# A nanobody against a YdhG-like protein

A lone phenylalanine, set on a helix among acidic side chains, marks this site on a YdhG-like domain-containing protein from Leuconostoc. The binder is a nanobody, numbered sequentially along its chain.

Target: MTPARNFEAYFDDHEIPAQHLAQMQLVRQYVHEIYPAITERVAYAMPGFYPVEGKKATETLLFIMAQKNWLGIYAMPTFNATYQEFLAAEGLQTGKGSIQVPYDYPADKLRQLIGKIILENLRHFDFQVPESVLPFA

Starting binder: QVQLQESGGGLVQPGGSLRLSCAASGDVSSLLYMGWYRQSPGKQRELVATILRSGRTAHVYSVKGRFTISRENAKNAWYLQMNSLKPEDTGVYYCHAMDRSKRNSWGQGTQVTVSS

Every structure and binding change described here is a computational prediction, not an experimental observation. Each variant edits the binder and is compared with the running best.

## Threonine in place of Ser54, histidine in place of Arg56

The model says these CDR2 edits greatly weaken the interface. Ser54 hydrogen-bonds to the target's Asp12, while Arg56 bonds to the backbone of target Phe11, Asp13 and Ile16. The variant has no reliable pose. Histidine probably lacks arginine's reach, although threonine may share the blame.

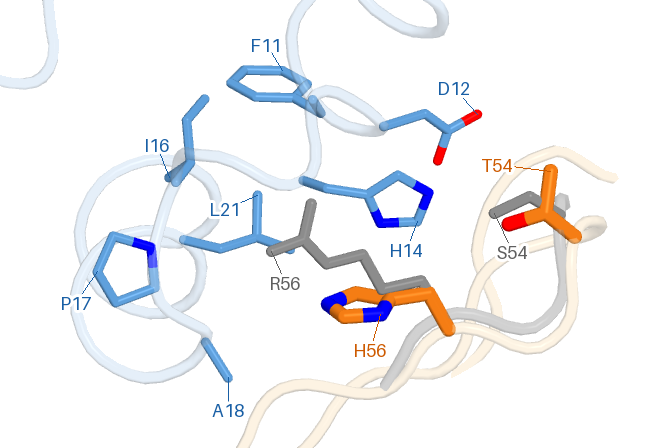
Histidine in place of Arg56 and threonine in place of Ser54, overlaid on the earlier pose near target Phe11, Asp12 and Ile16, with old side chains gray, new ones orange and target residues blue. Throughout, dashed lines are the polar contacts of just the one model drawn; the text goes by what most predictions agree on, which may be fewer bonds.

## Glycine in place of Leu32, asparagine in place of Thr57

This variant's predicted affinity seems far lower than that of the running best. Leu32 in CDR1 rests against target Glu8, and Thr57 in CDR2 grazes target Ala18. No dependable pose emerges, perhaps because glycine removes packing and loosens the loop.

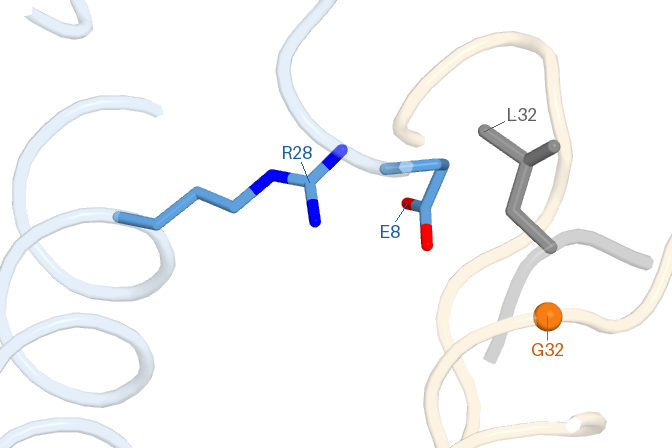
Glycine in place of Leu32, near target Glu8 and Arg28.

## Isoleucine in place of Leu52

Modeling suggests that the binder loses affinity with this CDR2 edit. Leucine lies against the target's hydrophobic Phe11 and Leu21. Isoleucine keeps only Phe11, and several hydrogen bonds elsewhere disappear. The two side chains are isomers, so branching close to the backbone probably fits this patch less well.

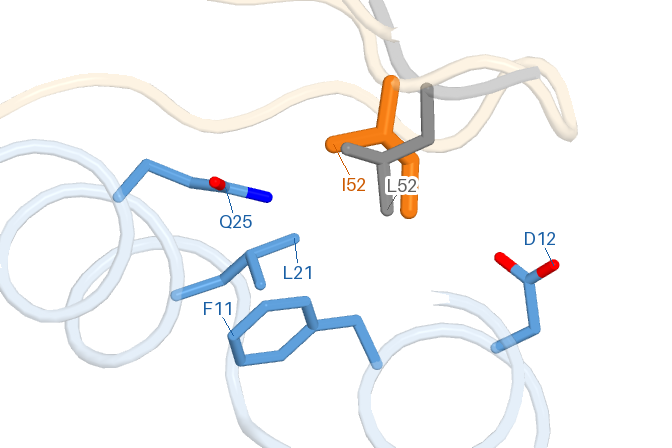
Isoleucine in place of Leu52, beside target Phe11 and Leu21.

## Phenylalanine in place of Leu32, proline in place of Leu52

With these edits, the binder may well bind far less avidly, as modeled. Both leucines pack against the target, and without them the model cannot place the binder confidently. Proline could distort CDR2 and abandon the hydrophobic patch, while phenylalanine could crowd target Glu8.

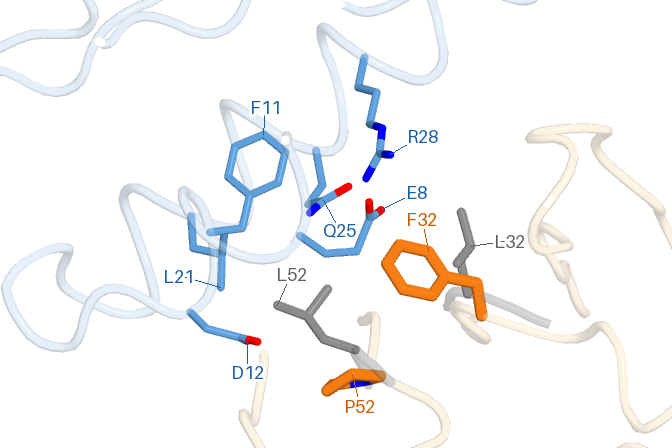
Proline in place of Leu52 and phenylalanine in place of Leu32, overlaid on the earlier pose near target Glu8, Phe11 and Leu21.

## Lysine in place of Leu32, glycine in place of Lys102

The modeled complex suggests that this pair greatly loosens binding. Lys102 in CDR3 leans on target His32 and forms a salt bridge with target Glu40, neither of which glycine can do. A new lysine near target Glu8 looks complementary, yet the variant finds no convincing pose.

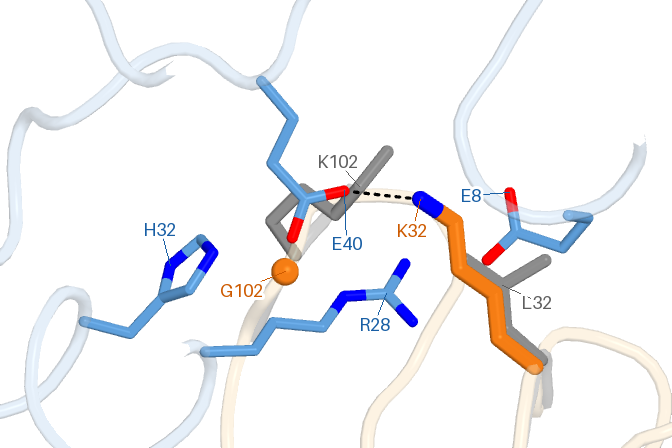
Lysine in place of Leu32 and glycine in place of Lys102, near target Glu8, His32 and Glu40.

## Isoleucine in place of Thr57, glycine in place of Ala58

Applied to the running best, this CDR2 pair is predicted to favor binding, and it is carried forward. Ile57 brushes target Leu21 as well as Ala18, while Gly58 gives up alanine's packing on target Leu21 and Ala22. Elsewhere, binder Tyr33 and Thr50 settle against target Gln25, and binder Tyr37 gains a hydrogen bond to target Gln29 as binder His96 and Asn104 lose theirs. The benefit may come from a small shift in how the binder sits.

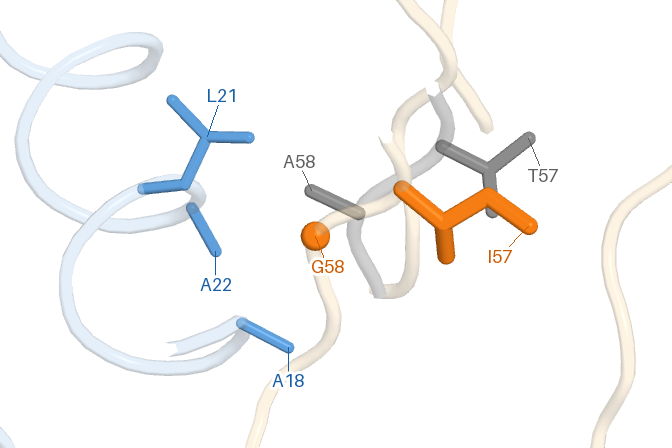
Glycine in place of Ala58 and isoleucine in place of Thr57, beside target Ala18, Leu21 and Ala22.

## Phenylalanine in place of Tyr33, arginine in place of Asn104

The model says these edits weaken the interface. In CDR1, Phe33 keeps tyrosine's contact with target Arg28 but loses Gln25. In CDR3, Arg104 packs on target His32, which asparagine only skims. Packing also thins at binder Gln44, Leu52 and Met98, and neither edit can be singled out.

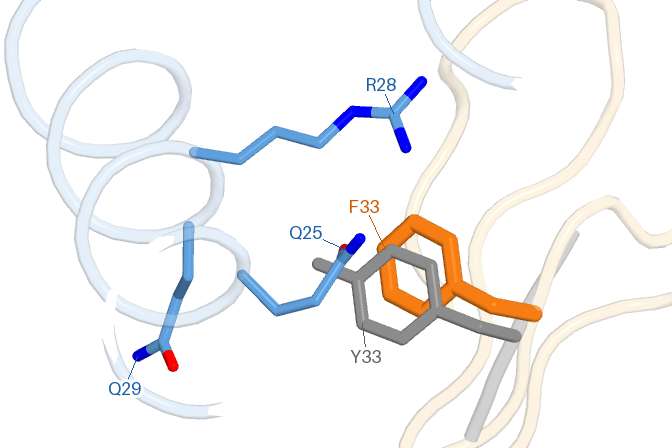
Phenylalanine in place of Tyr33, near target Gln25, Arg28 and Gln29.

## Glutamine in place of Arg56, glutamine in place of Gly58

This variant's computed affinity appears far below that of the running best, and its pose is uncertain. Glutamine is shorter than arginine and may miss the target backbone around Phe11. At binder position 58, it may be too large for the space beside target Leu21 and Ala22.

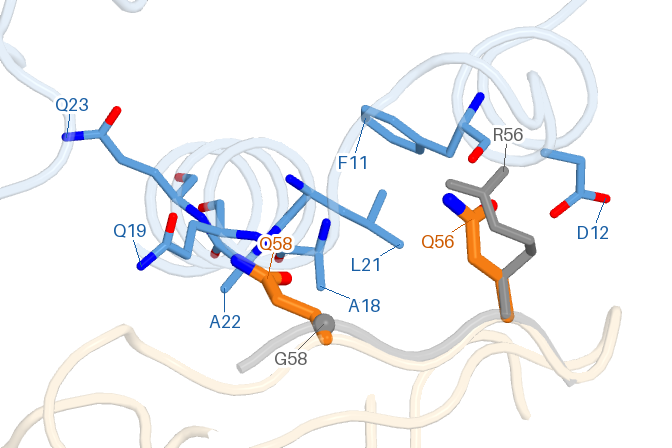
Glutamines in place of Arg56 and Gly58, overlaid on the earlier pose near target Phe11, Leu21 and Ala22.

## Lysine in place of Thr50

Modeling suggests that the binder loses much of its affinity with this edit alone. Thr50 in CDR2 fits against target Gln25, whereas lysine yields no trustworthy pose. A long, charged side chain probably has neither room nor an acidic partner here.

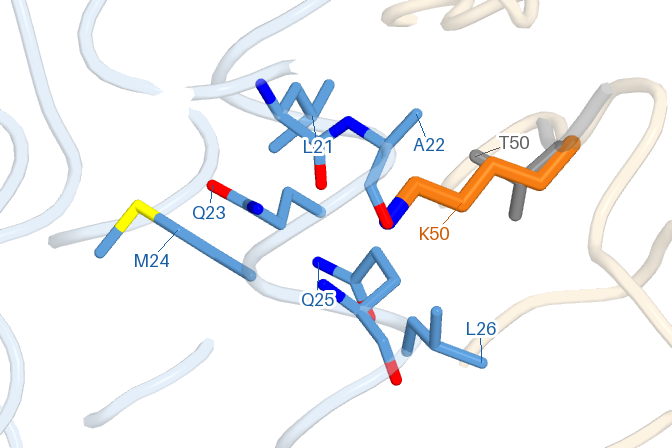
Lysine in place of Thr50, overlaid on the earlier pose near target Ala22, Gln25 and Leu26.

## Isoleucine in place of Leu32

With this edit, the modeled binder may well bind less avidly. Leucine packs against target Glu8, but isoleucine makes only glancing contact with Glu8 and Arg28. Since hydrophobicity hardly changes, shape is the likely cause.

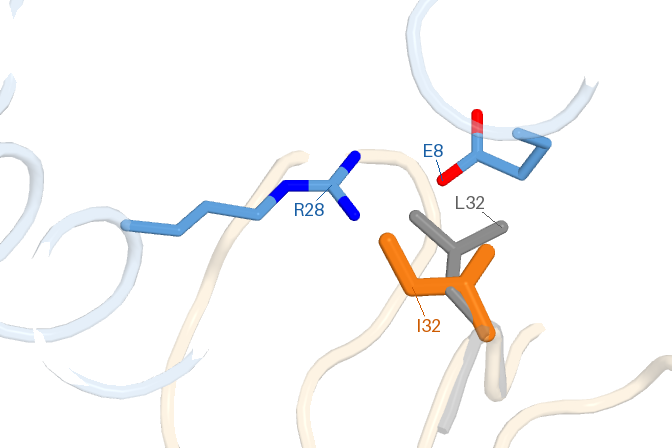
Isoleucine in place of Leu32, near target Glu8 and Arg28.

## Arginine in place of Lys102

The modeled complex suggests that this edit tightens binding, and the variant becomes the running best. Arginine keeps the packing on target His32 and the salt bridge to Glu40, and adds a bridge to Glu8. Its broad guanidinium group plausibly suits this acidic spot, despite the like charge of target Arg28 nearby.

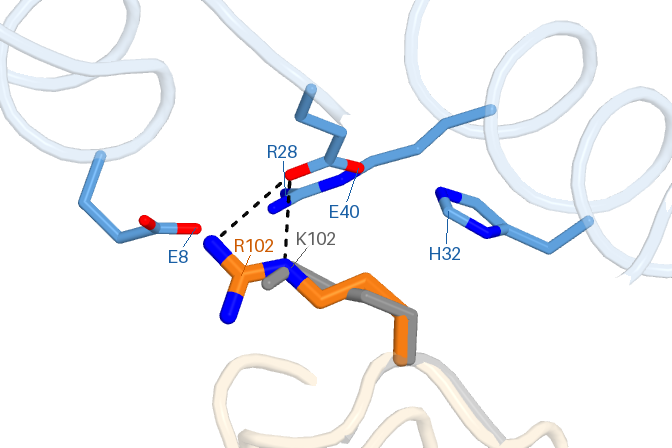
Arginine in place of Lys102, among target Glu8, Arg28, His32 and Glu40.

## Asparagine in place of Leu32, phenylalanine in place of Asn104

Applied to the running best, this pair is expected to disfavor binding. Asn32 keeps the packing on target Glu8 and adds a hydrogen bond. Phe104, however, loses asparagine's bond to the backbone of target Gln29 and makes little contact in return. Binder Tyr33 and Tyr37 also lose packing. New hydrogen bonds, including others from binder Gln44 and His96, apparently do not compensate.

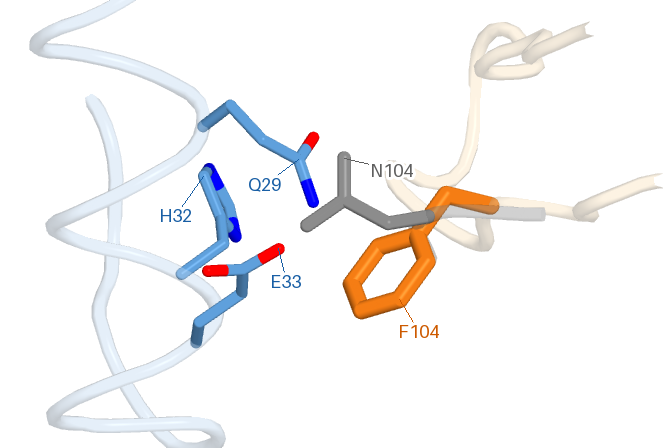
Phenylalanine in place of Asn104, near target Gln29, His32 and Glu33.

## Phenylalanine in place of Tyr33, leucine in place of Met98

The model says these edits leave the interface about as strong, so the running best stays. Phe33 loses tyrosine's hydrogen bond to the backbone of target Gln25 but retains its packing. Leu98 in CDR3 keeps target His32 and releases Arg28. Binder Leu32 and Arg102 lose their contacts with target Glu8, while binder Tyr61 gains one with target Asp104. The lost contacts may be dispensable or offset.

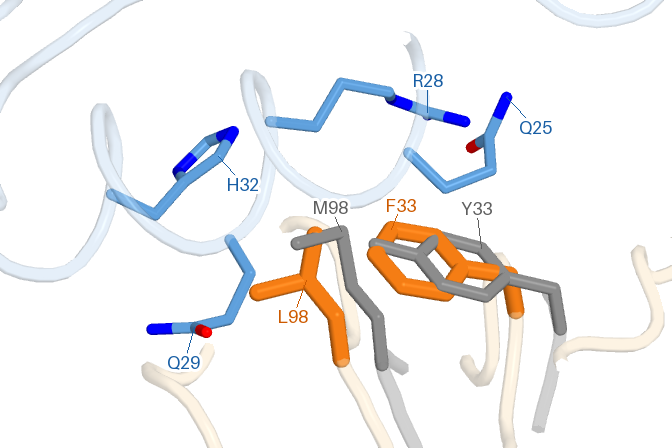
Phenylalanine in place of Tyr33 and leucine in place of Met98, near target Gln25, Arg28 and His32.

## Glutamate in place of Tyr33, lysine in place of Gly58

Predicted affinity seems far lower for this variant than for the running best, and no credible pose results. Glutamate removes the ring lying against target Gln25 and Arg28, though it could in principle pair with that arginine. Lysine may force bulk and charge into the narrow space by target Leu21 and Ala22.

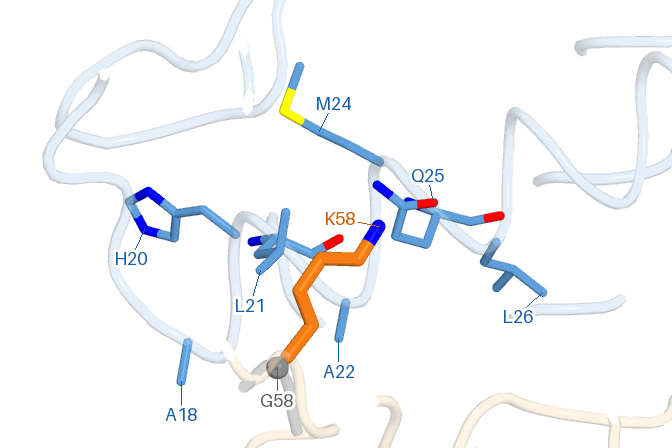
Lysine in place of Gly58, overlaid on the earlier pose near target Ala18, Leu21 and Ala22.

## Serine in place of Tyr33, phenylalanine in place of Met98

Modeling suggests that the binder gains affinity, and both edits are kept. Ser33 makes no lasting target contact, so the tyrosine appears dispensable here. Phe98 packs on target Arg28 and His32 as methionine does, but a flat ring may suit those planar groups better. Binder Arg56 also gains a bond to the backbone of target Asp12, while binder Tyr37 loses its bond to target Gln29. Neither edit is tested alone.

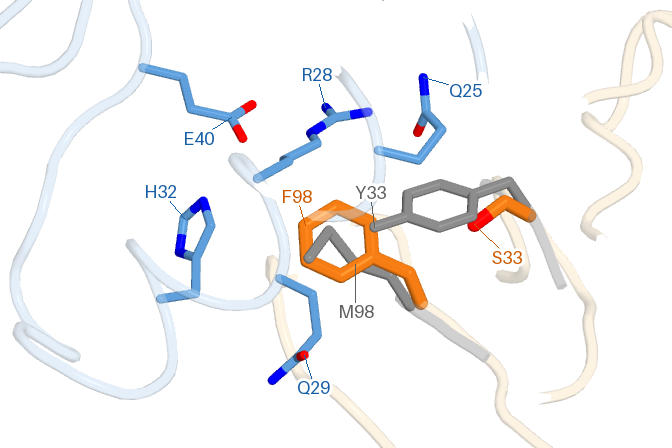
Phenylalanine in place of Met98 and serine in place of Tyr33, near target Gln25, Arg28 and His32.

## Leucine in place of Phe98, tyrosine in place of Arg102

With these edits, the binder may well bind much less avidly, according to the model. Leu98 holds target Arg28 but loses His32. Tyr102 keeps arginine's packing, yet replaces the salt bridge to target Glu40 with a hydrogen bond. Leucine at position 98 is tolerated in an earlier pair, which casts suspicion on the lost charge, although the surrounding residues differ.

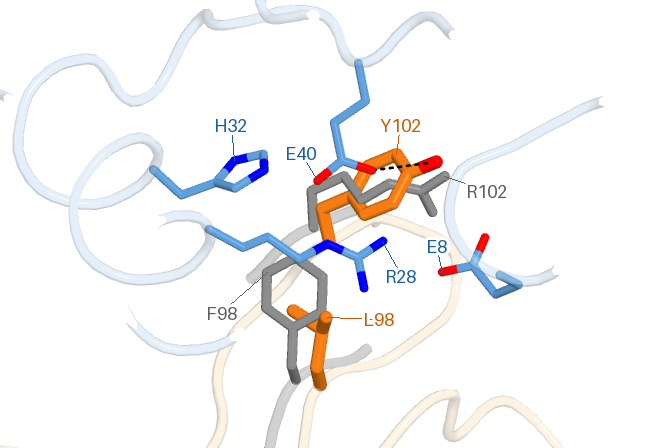
Tyrosine in place of Arg102 and leucine in place of Phe98, near target Arg28, His32 and Glu40.

## Alanine in place of Gly58

The modeled complex suggests that this reversion hardly changes binding, and glycine stays. Alanine restores packing on target Leu21 and Ala22, and binder Tyr61 gains a bond to target His20, but binder Tyr37, Arg56 and Asn104 lose contacts. Either small residue seems acceptable, hinting that the earlier paired gain owes more to Ile57.

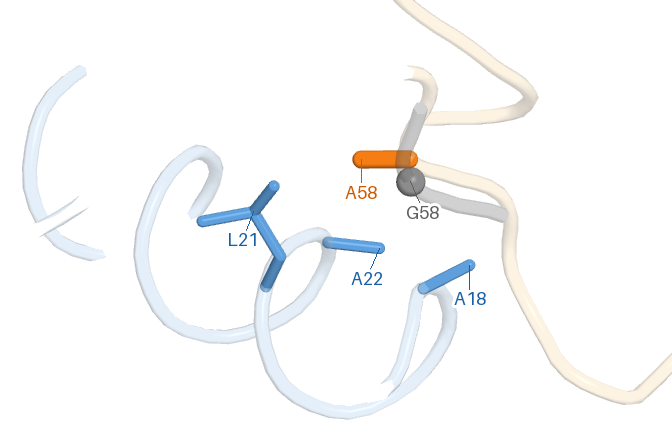
Alanine in place of Gly58, beside target Ala18, Leu21 and Ala22.

## The resulting design

The best design overall carries Ser33, Ile57, Gly58, Phe98 and Arg102. Its interface is modeled with confidence, and it is predicted to bind far better than the starting binder.

Final binder: QVQLQESGGGLVQPGGSLRLSCAASGDVSSLLSMGWYRQSPGKQRELVATILRSGRIGHVYSVKGRFTISRENAKNAWYLQMNSLKPEDTGVYYCHAFDRSRRNSWGQGTQVTVSS

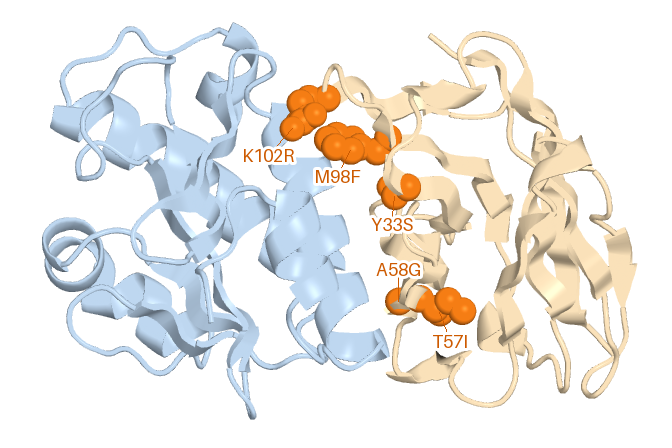
The whole final complex, with the target pale blue, the binder pale orange and side chains that differ from the start as orange spheres.

## What this target wants

Around target Phe11, Asp12 and Leu21, the predictions favor Leu52 for hydrophobic packing, with Ser54 and Arg56 supplying hydrogen bonds. Near target Arg28, His32 and Glu40, they favor a positive charge at binder position 102, preferably arginine, and phenylalanine at 98 when paired with Ser33. Binder Leu32 suits target Glu8, and framework residues Tyr37, Leu47 and Trp106 cover the helix from target Ala22 to Gln29.

The predictions also favor compact side chains in the middle of the site: threonine at binder position 50, and glycine or alanine at 58 beside Ile57. They argue against long polar side chains at 50 or 58, isoleucine at 32 or 52 and, less certainly because the edits come in pairs, shortening Arg56, enlarging Asn104 or removing the charge at 102.